Editing a nanobody against a bacterial carrier domain-containing protein

The target, a bacterial carrier domain-containing protein: MNRTTIVEQLKNYIAQDVLLGKDSGLDEMTPLLAWGLINSLEMVKLLRFIRQRFSVDISTDKLSADSFTDIASIANLILEQMPTQS

The starting nanobody, numbered sequentially along its chain: DVQLVESGGGLVQPGGSLRLSCAASGFTFSIPAMGWFRQAPGKEREFIGAIMVDFGLIYYAVSEKGRFTISRDNSKNTLYLQMNSLRPEDTAVYYCAANRDGSLRVEAGYYDYWGQGTLVTVSS

All structures and outcomes here are predicted rather than measured, and real binding may differ.

What does Arg105Asn do in the binder's CDR3, where arginine hydrogen-bonds to the backbone of target Trp35 and rests against Gly36? The variant is favored by the calculation and becomes the incumbent. Asparagine keeps both contacts, while binder Ser103 meets target Gly36 and binder Val106 gains packing and a backbone hydrogen bond with target Ala34. The shorter side chain may let the loop settle closer.

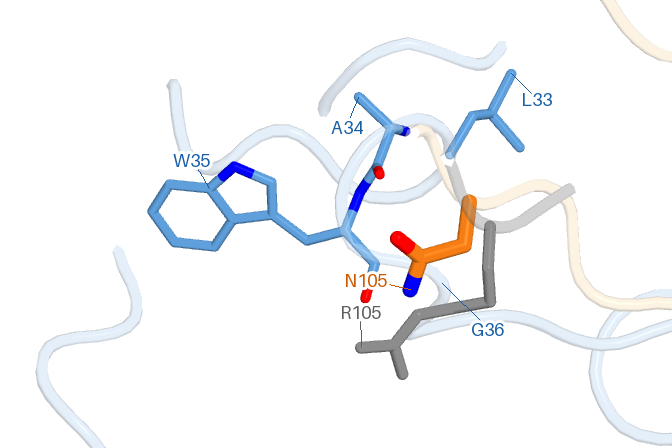
Arg105Asn beside target Ala34, Trp35 and Gly36, with the old side chain gray, the new one orange and target residues blue. Here and below, any dashes link polar atoms that lie close in one sampled model; the discussion ignores those that don't recur across predictions.

How does Met52Gln/Tyr59His fare in CDR2, where methionine touches target Asn39 and Met43, and tyrosine touches target Ala34 and Ala65? It is strongly disfavored, and no reliable pose emerges. Both edits make packing residues more polar, which may be the cost, but their effects cannot be separated.

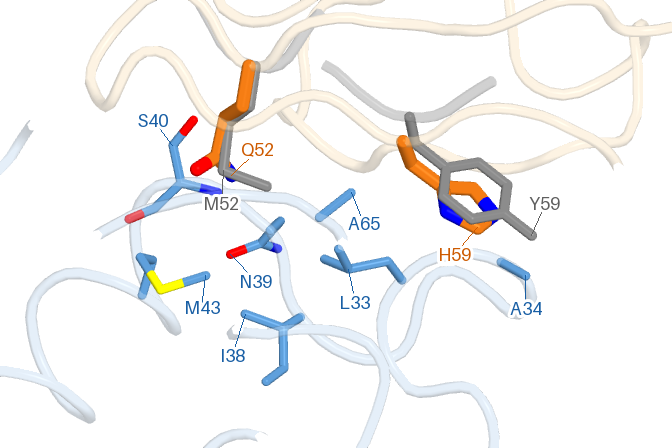
Met52Gln/Tyr59His near target Ala34, Asn39, Met43 and Ala65.

What about Phe55Leu/Gly102Glu? The binder's phenylalanine covers target Ser40, Met43, Val44, Leu47 and Leu63, and its glycine hydrogen-bonds to Ser40. The pair is computed to be about neutral, so the incumbent stays. Leucine trades target Val44 and Leu47 for Thr60, and glutamate still bonds to Ser40. Binder Met52 loses target Met43, and binder Asp101 loses its backbone bond to target Ser40. Gains and losses may cancel.

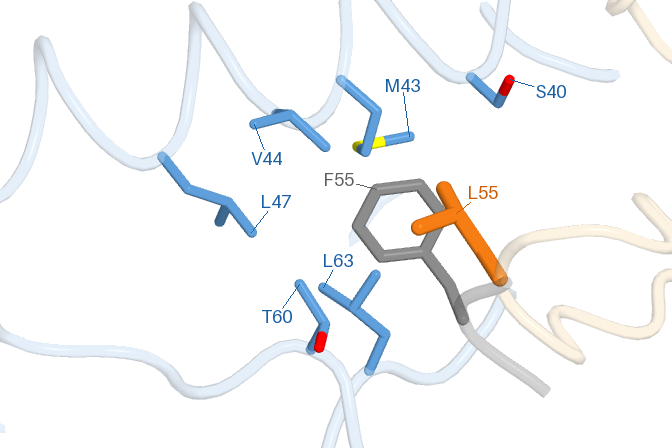
Phe55Leu among target Met43, Val44, Leu47, Thr60 and Leu63.

What happens with Met52Val/Tyr59Asp, again replacing the residues against target Asn39, Met43, Ala34 and Ala65? The calculation strongly disfavors it and cannot place the binder with confidence. Valine may lack reach, and a charge probably suits two alanines poorly.

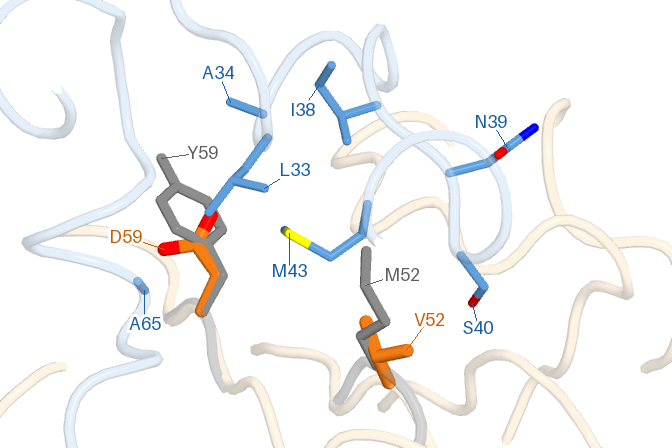
Met52Val/Tyr59Asp overlaid on the incumbent's pose, near target Ala34, Asn39, Met43 and Ala65.

How does Met52Gln/Leu104Trp compare? Methionine lies against target Asn39 and Met43, while the CDR3 leucine only grazes target Leu33, Ala34 and Gly36. The variant is computed to be highly unfavorable, with no dependable pose. Added polarity, added bulk or both could be responsible.

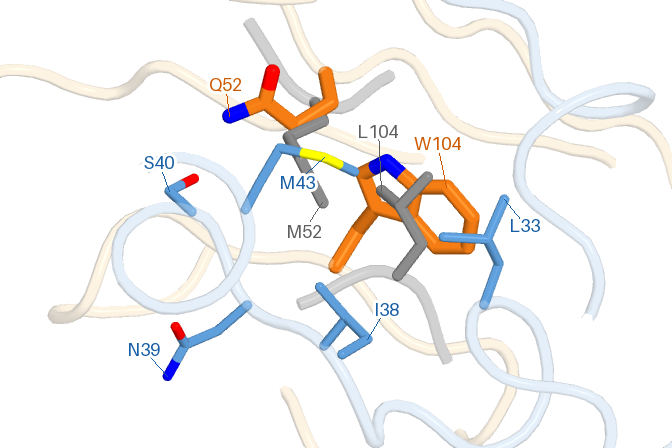
Met52Gln/Leu104Trp overlaid on the incumbent's pose, near target Leu33, Ile38, Asn39 and Met43.

What follows from Phe55Ile/Leu104Arg, which replaces the ring on the target's hydrophobic patch around Met43 and the leucine skimming target Leu33? It is heavily disfavored, and the binder's placement becomes uncertain. Isoleucine may cover the patch poorly, or arginine may bring charge into nonpolar surroundings.

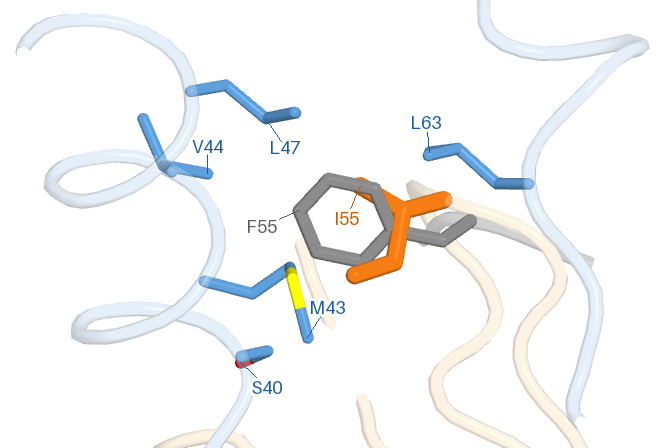
Phe55Ile facing target Ser40, Met43, Val44, Leu47 and Leu63.

And Met52Asn/Asn105Met? The binder's Met52 contacts target Asn39 and Met43, and its Asn105 bonds to the backbone of target Trp35 and touches Gly36. The calculation strongly disfavors the swap and finds no convincing pose. Lost nonpolar packing and the loss of a hydrogen-bonding amide are both plausible causes.

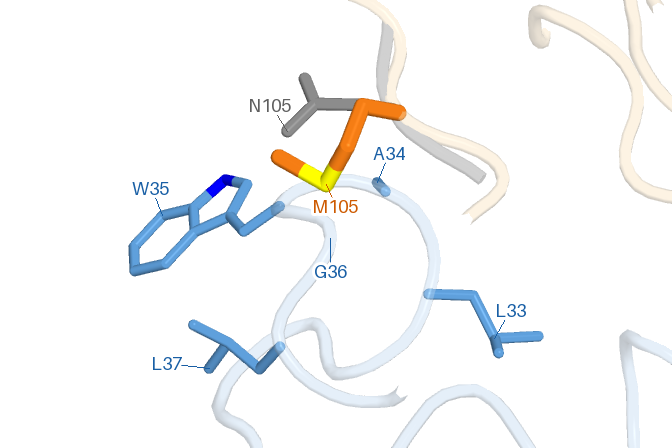
Asn105Met overlaid on the incumbent's pose, beside target Ala34, Trp35 and Gly36.

What does Asp101Val do in CDR3, where aspartate touches target Asn39 and shares a backbone hydrogen bond with Ser40? It is computed to be favorable and is carried forward. The backbone bond survives, although valine does not pack against Asn39 and binder Ser103 eases away from target Gly36 and Asn39. The contacts do not explain the gain; removing a partly buried charge might.

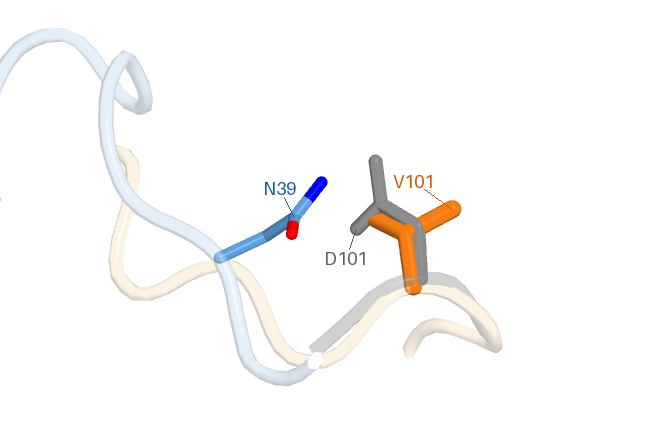
Asp101Val next to target Asn39.

What if Asn105Arg restores the original residue, now that asparagine bonds to the backbone of target Trp35 and lies against Trp35 and Gly36? The reversal is strongly disfavored. Arginine makes the same contacts, so they offer no explanation, but both comparisons point to a preference for the small, neutral amide.

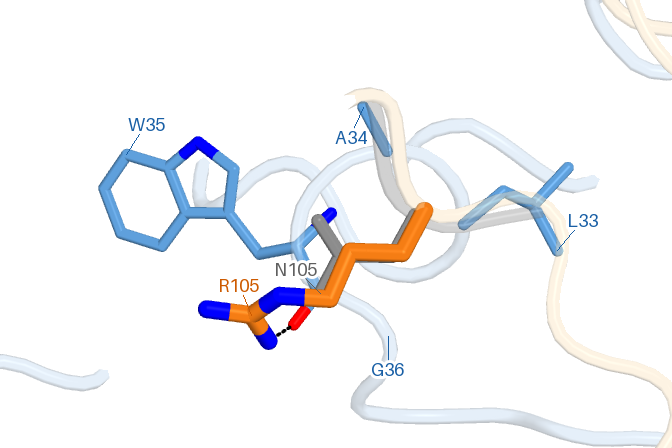
Asn105Arg beside target Ala34, Trp35 and Gly36.

How does Phe55His fare, changing the ring that spans target Ser40, Met43, Val44, Leu47 and Leu63? It is disfavored by the calculation. Histidine keeps Ser40 and Met43 and adds a hydrogen bond to the Ser40 backbone, but lets go of Val44, Leu47 and Leu63. The bond apparently does not repay the lost hydrophobic coverage.

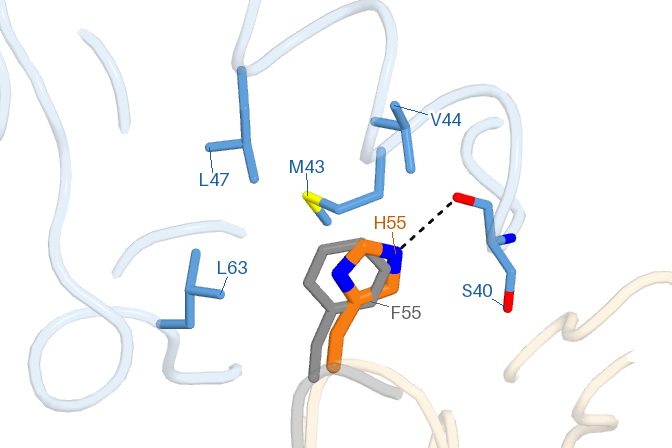
Phe55His facing target Ser40, Met43, Val44, Leu47 and Leu63.

What comes of Ser103Leu, at a CDR3 serine that only brushes target Gly36 and Asn39? It is computed to be very unfavorable. Leucine packs against both, but binder Asn105 loses its packing with target Trp35, and binder Val106 its backbone bond to target Ala34. The added bulk probably displaces the neighboring stretch of loop.

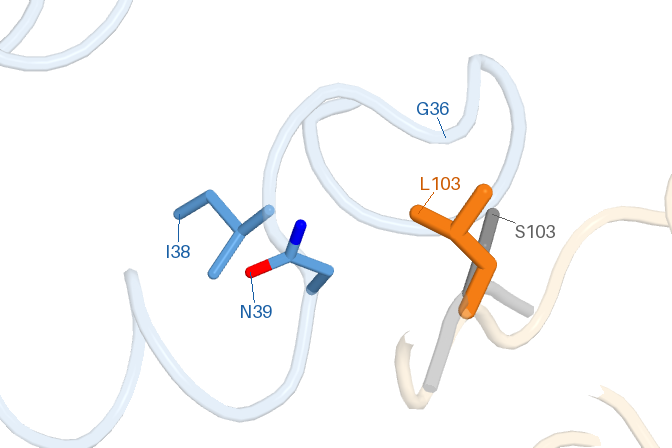
Ser103Leu near target Gly36, Ile38 and Asn39.

What about Met52Trp/Val106Trp? Methionine now touches target Asn39, Ser40 and Met43, while valine sits against target Ala34 and bonds to its backbone. The variant is strongly disfavored and yields no trustworthy pose. Either large ring could crowd the interface.

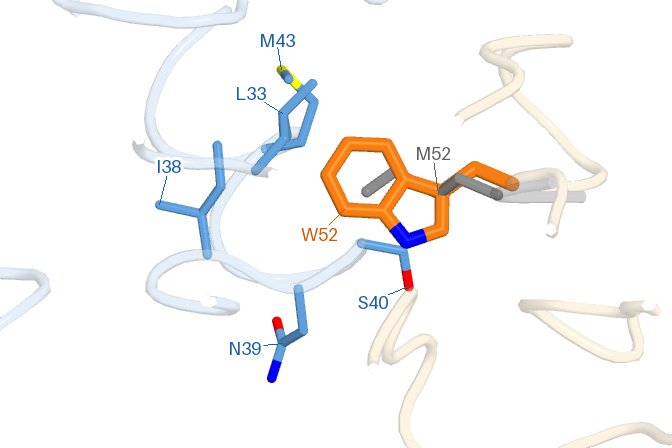
Met52Trp near target Ile38, Asn39, Ser40 and Met43.

How does Pro32His/Tyr59Met compare, given that the CDR1 proline scarcely reaches target Ser40 and tyrosine rests on target Ala34 and Ala65? The calculation favors it, making it the incumbent. Histidine stays as peripheral as proline, while methionine keeps both alanines and adds target Leu33. A flexible nonpolar chain may fit this surface better, though neither edit is tested alone.

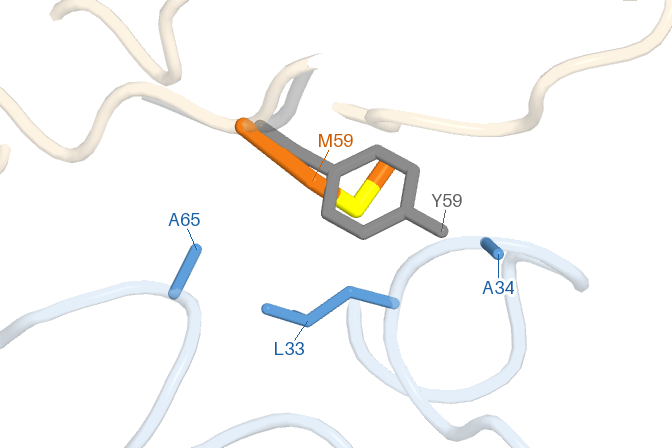
Tyr59Met beside target Leu33, Ala34 and Ala65.

What does Val106Tyr do where valine has packing and a backbone hydrogen bond with target Ala34? It is computed to be unfavorable. Tyrosine retains both, but binder Val101 loses the contact it has by now with target Asn39, and binder Asn105 loses target Gly36. The ring may shift CDR3.

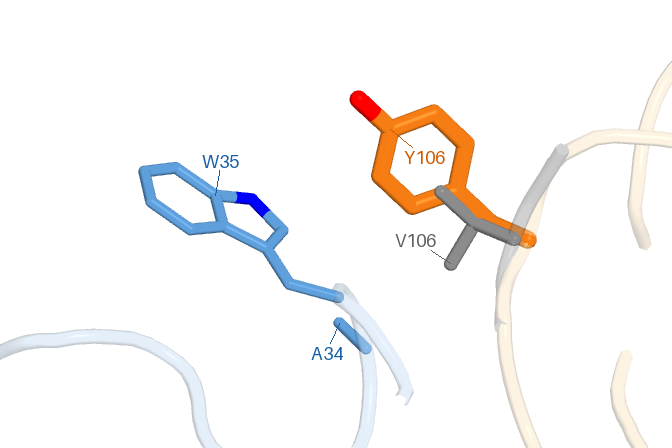
Val106Tyr beside target Ala34 and Trp35.

What happens with Leu104Trp alone, with the leucine now resting on target Leu33? It is heavily disfavored, leaving no reliable pose. Tryptophan is probably too large for the space, so the earlier Met52Gln/Leu104Trp result need not reflect the glutamine.

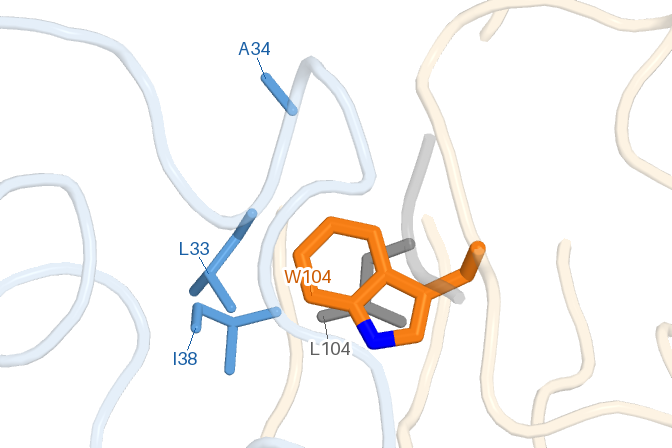
Leu104Trp overlaid on the incumbent's pose, near target Leu33, Ala34 and Ile38.

How does Leu57Tyr fare in CDR2, where leucine lies along target Leu63, Ser64 and Ala65? The calculation strongly disfavors it. Tyrosine keeps those contacts, adds target Leu33, Asp66 and Phe68, and bonds to the Ala65 backbone. However, binder Met52 loses target Ser40 and binder Met59 loses target Ala65, suggesting that the ring gains its contacts at its neighbors' expense.

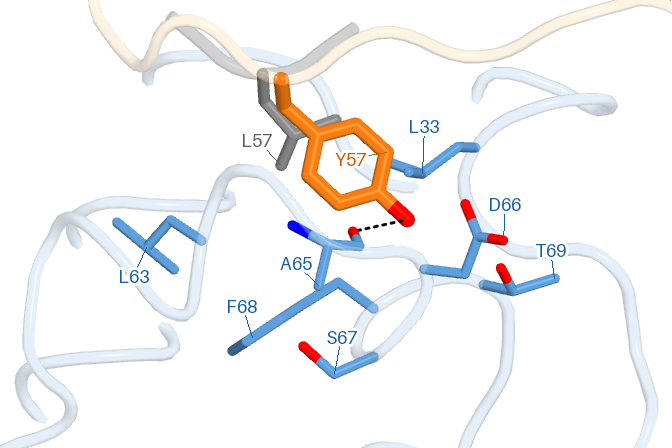
Leu57Tyr among target Leu33, Leu63, Ala65, Asp66 and Phe68.

What follows from Leu104Pro, at the leucine touching target Leu33? It is computed to be unfavorable. Proline keeps that contact, binder Leu57 also reaches target Leu33, and binder Gly102 gains a hydrogen bond to target Ser40, while binder Met52 loses its contact there. The contacts give no clear explanation, though proline may constrain the loop awkwardly.

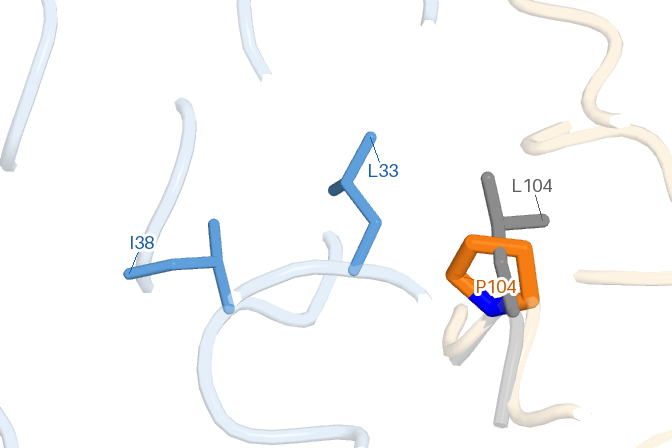
Leu104Pro near target Leu33 and Ile38.

The best design overall carries Pro32His/Tyr59Met/Asp101Val/Arg105Asn. It is strongly favored over the start, and its interface is predicted with confidence.

Its sequence: DVQLVESGGGLVQPGGSLRLSCAASGFTFSIHAMGWFRQAPGKEREFIGAIMVDFGLIMYAVSEKGRFTISRDNSKNTLYLQMNSLRPEDTAVYYCAANRVGSLNVEAGYYDYWGQGTLVTVSS

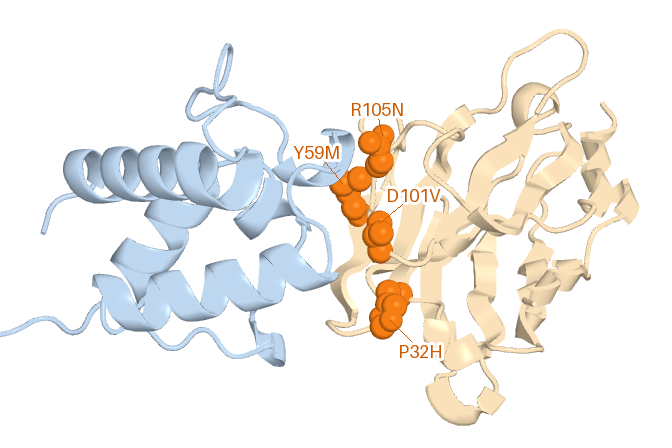
The whole final complex, with the target pale blue, the binder pale orange and side chains that differ from the start as orange spheres.

Against this target, the predictions favor nonpolar packing from the binder's CDR2. Phe55 covers the target's Met43, Val44, Leu47 and Leu63; leucine is tolerated in its place alongside Gly102Glu, but histidine is disfavored. Binder Leu57 follows target residues 63 to 65, and binder Met59, favored together with His32, lies on target Leu33, Ala34 and Ala65. Binder Met52 spans target Asn39, Ser40 and Met43 and seems worth keeping, although every variant that replaces it also carries another edit.

In CDR3, the predictions favor modestly sized, uncharged residues that preserve hydrogen bonds to the target's backbone: from Val101 and Gly102 to target Ser40, from Asn105 to target Trp35, and from Val106 to target Ala34. Between these anchors, they prefer a small serine at binder position 103 and leucine at 104.

They disfavor extra bulk at binder positions 57, 103, 104 and 106, proline at 104, aspartate at 101 and arginine at 105. Added contacts alone are a poor guide, since a side chain that touches more of the target can cost its neighbors their fit.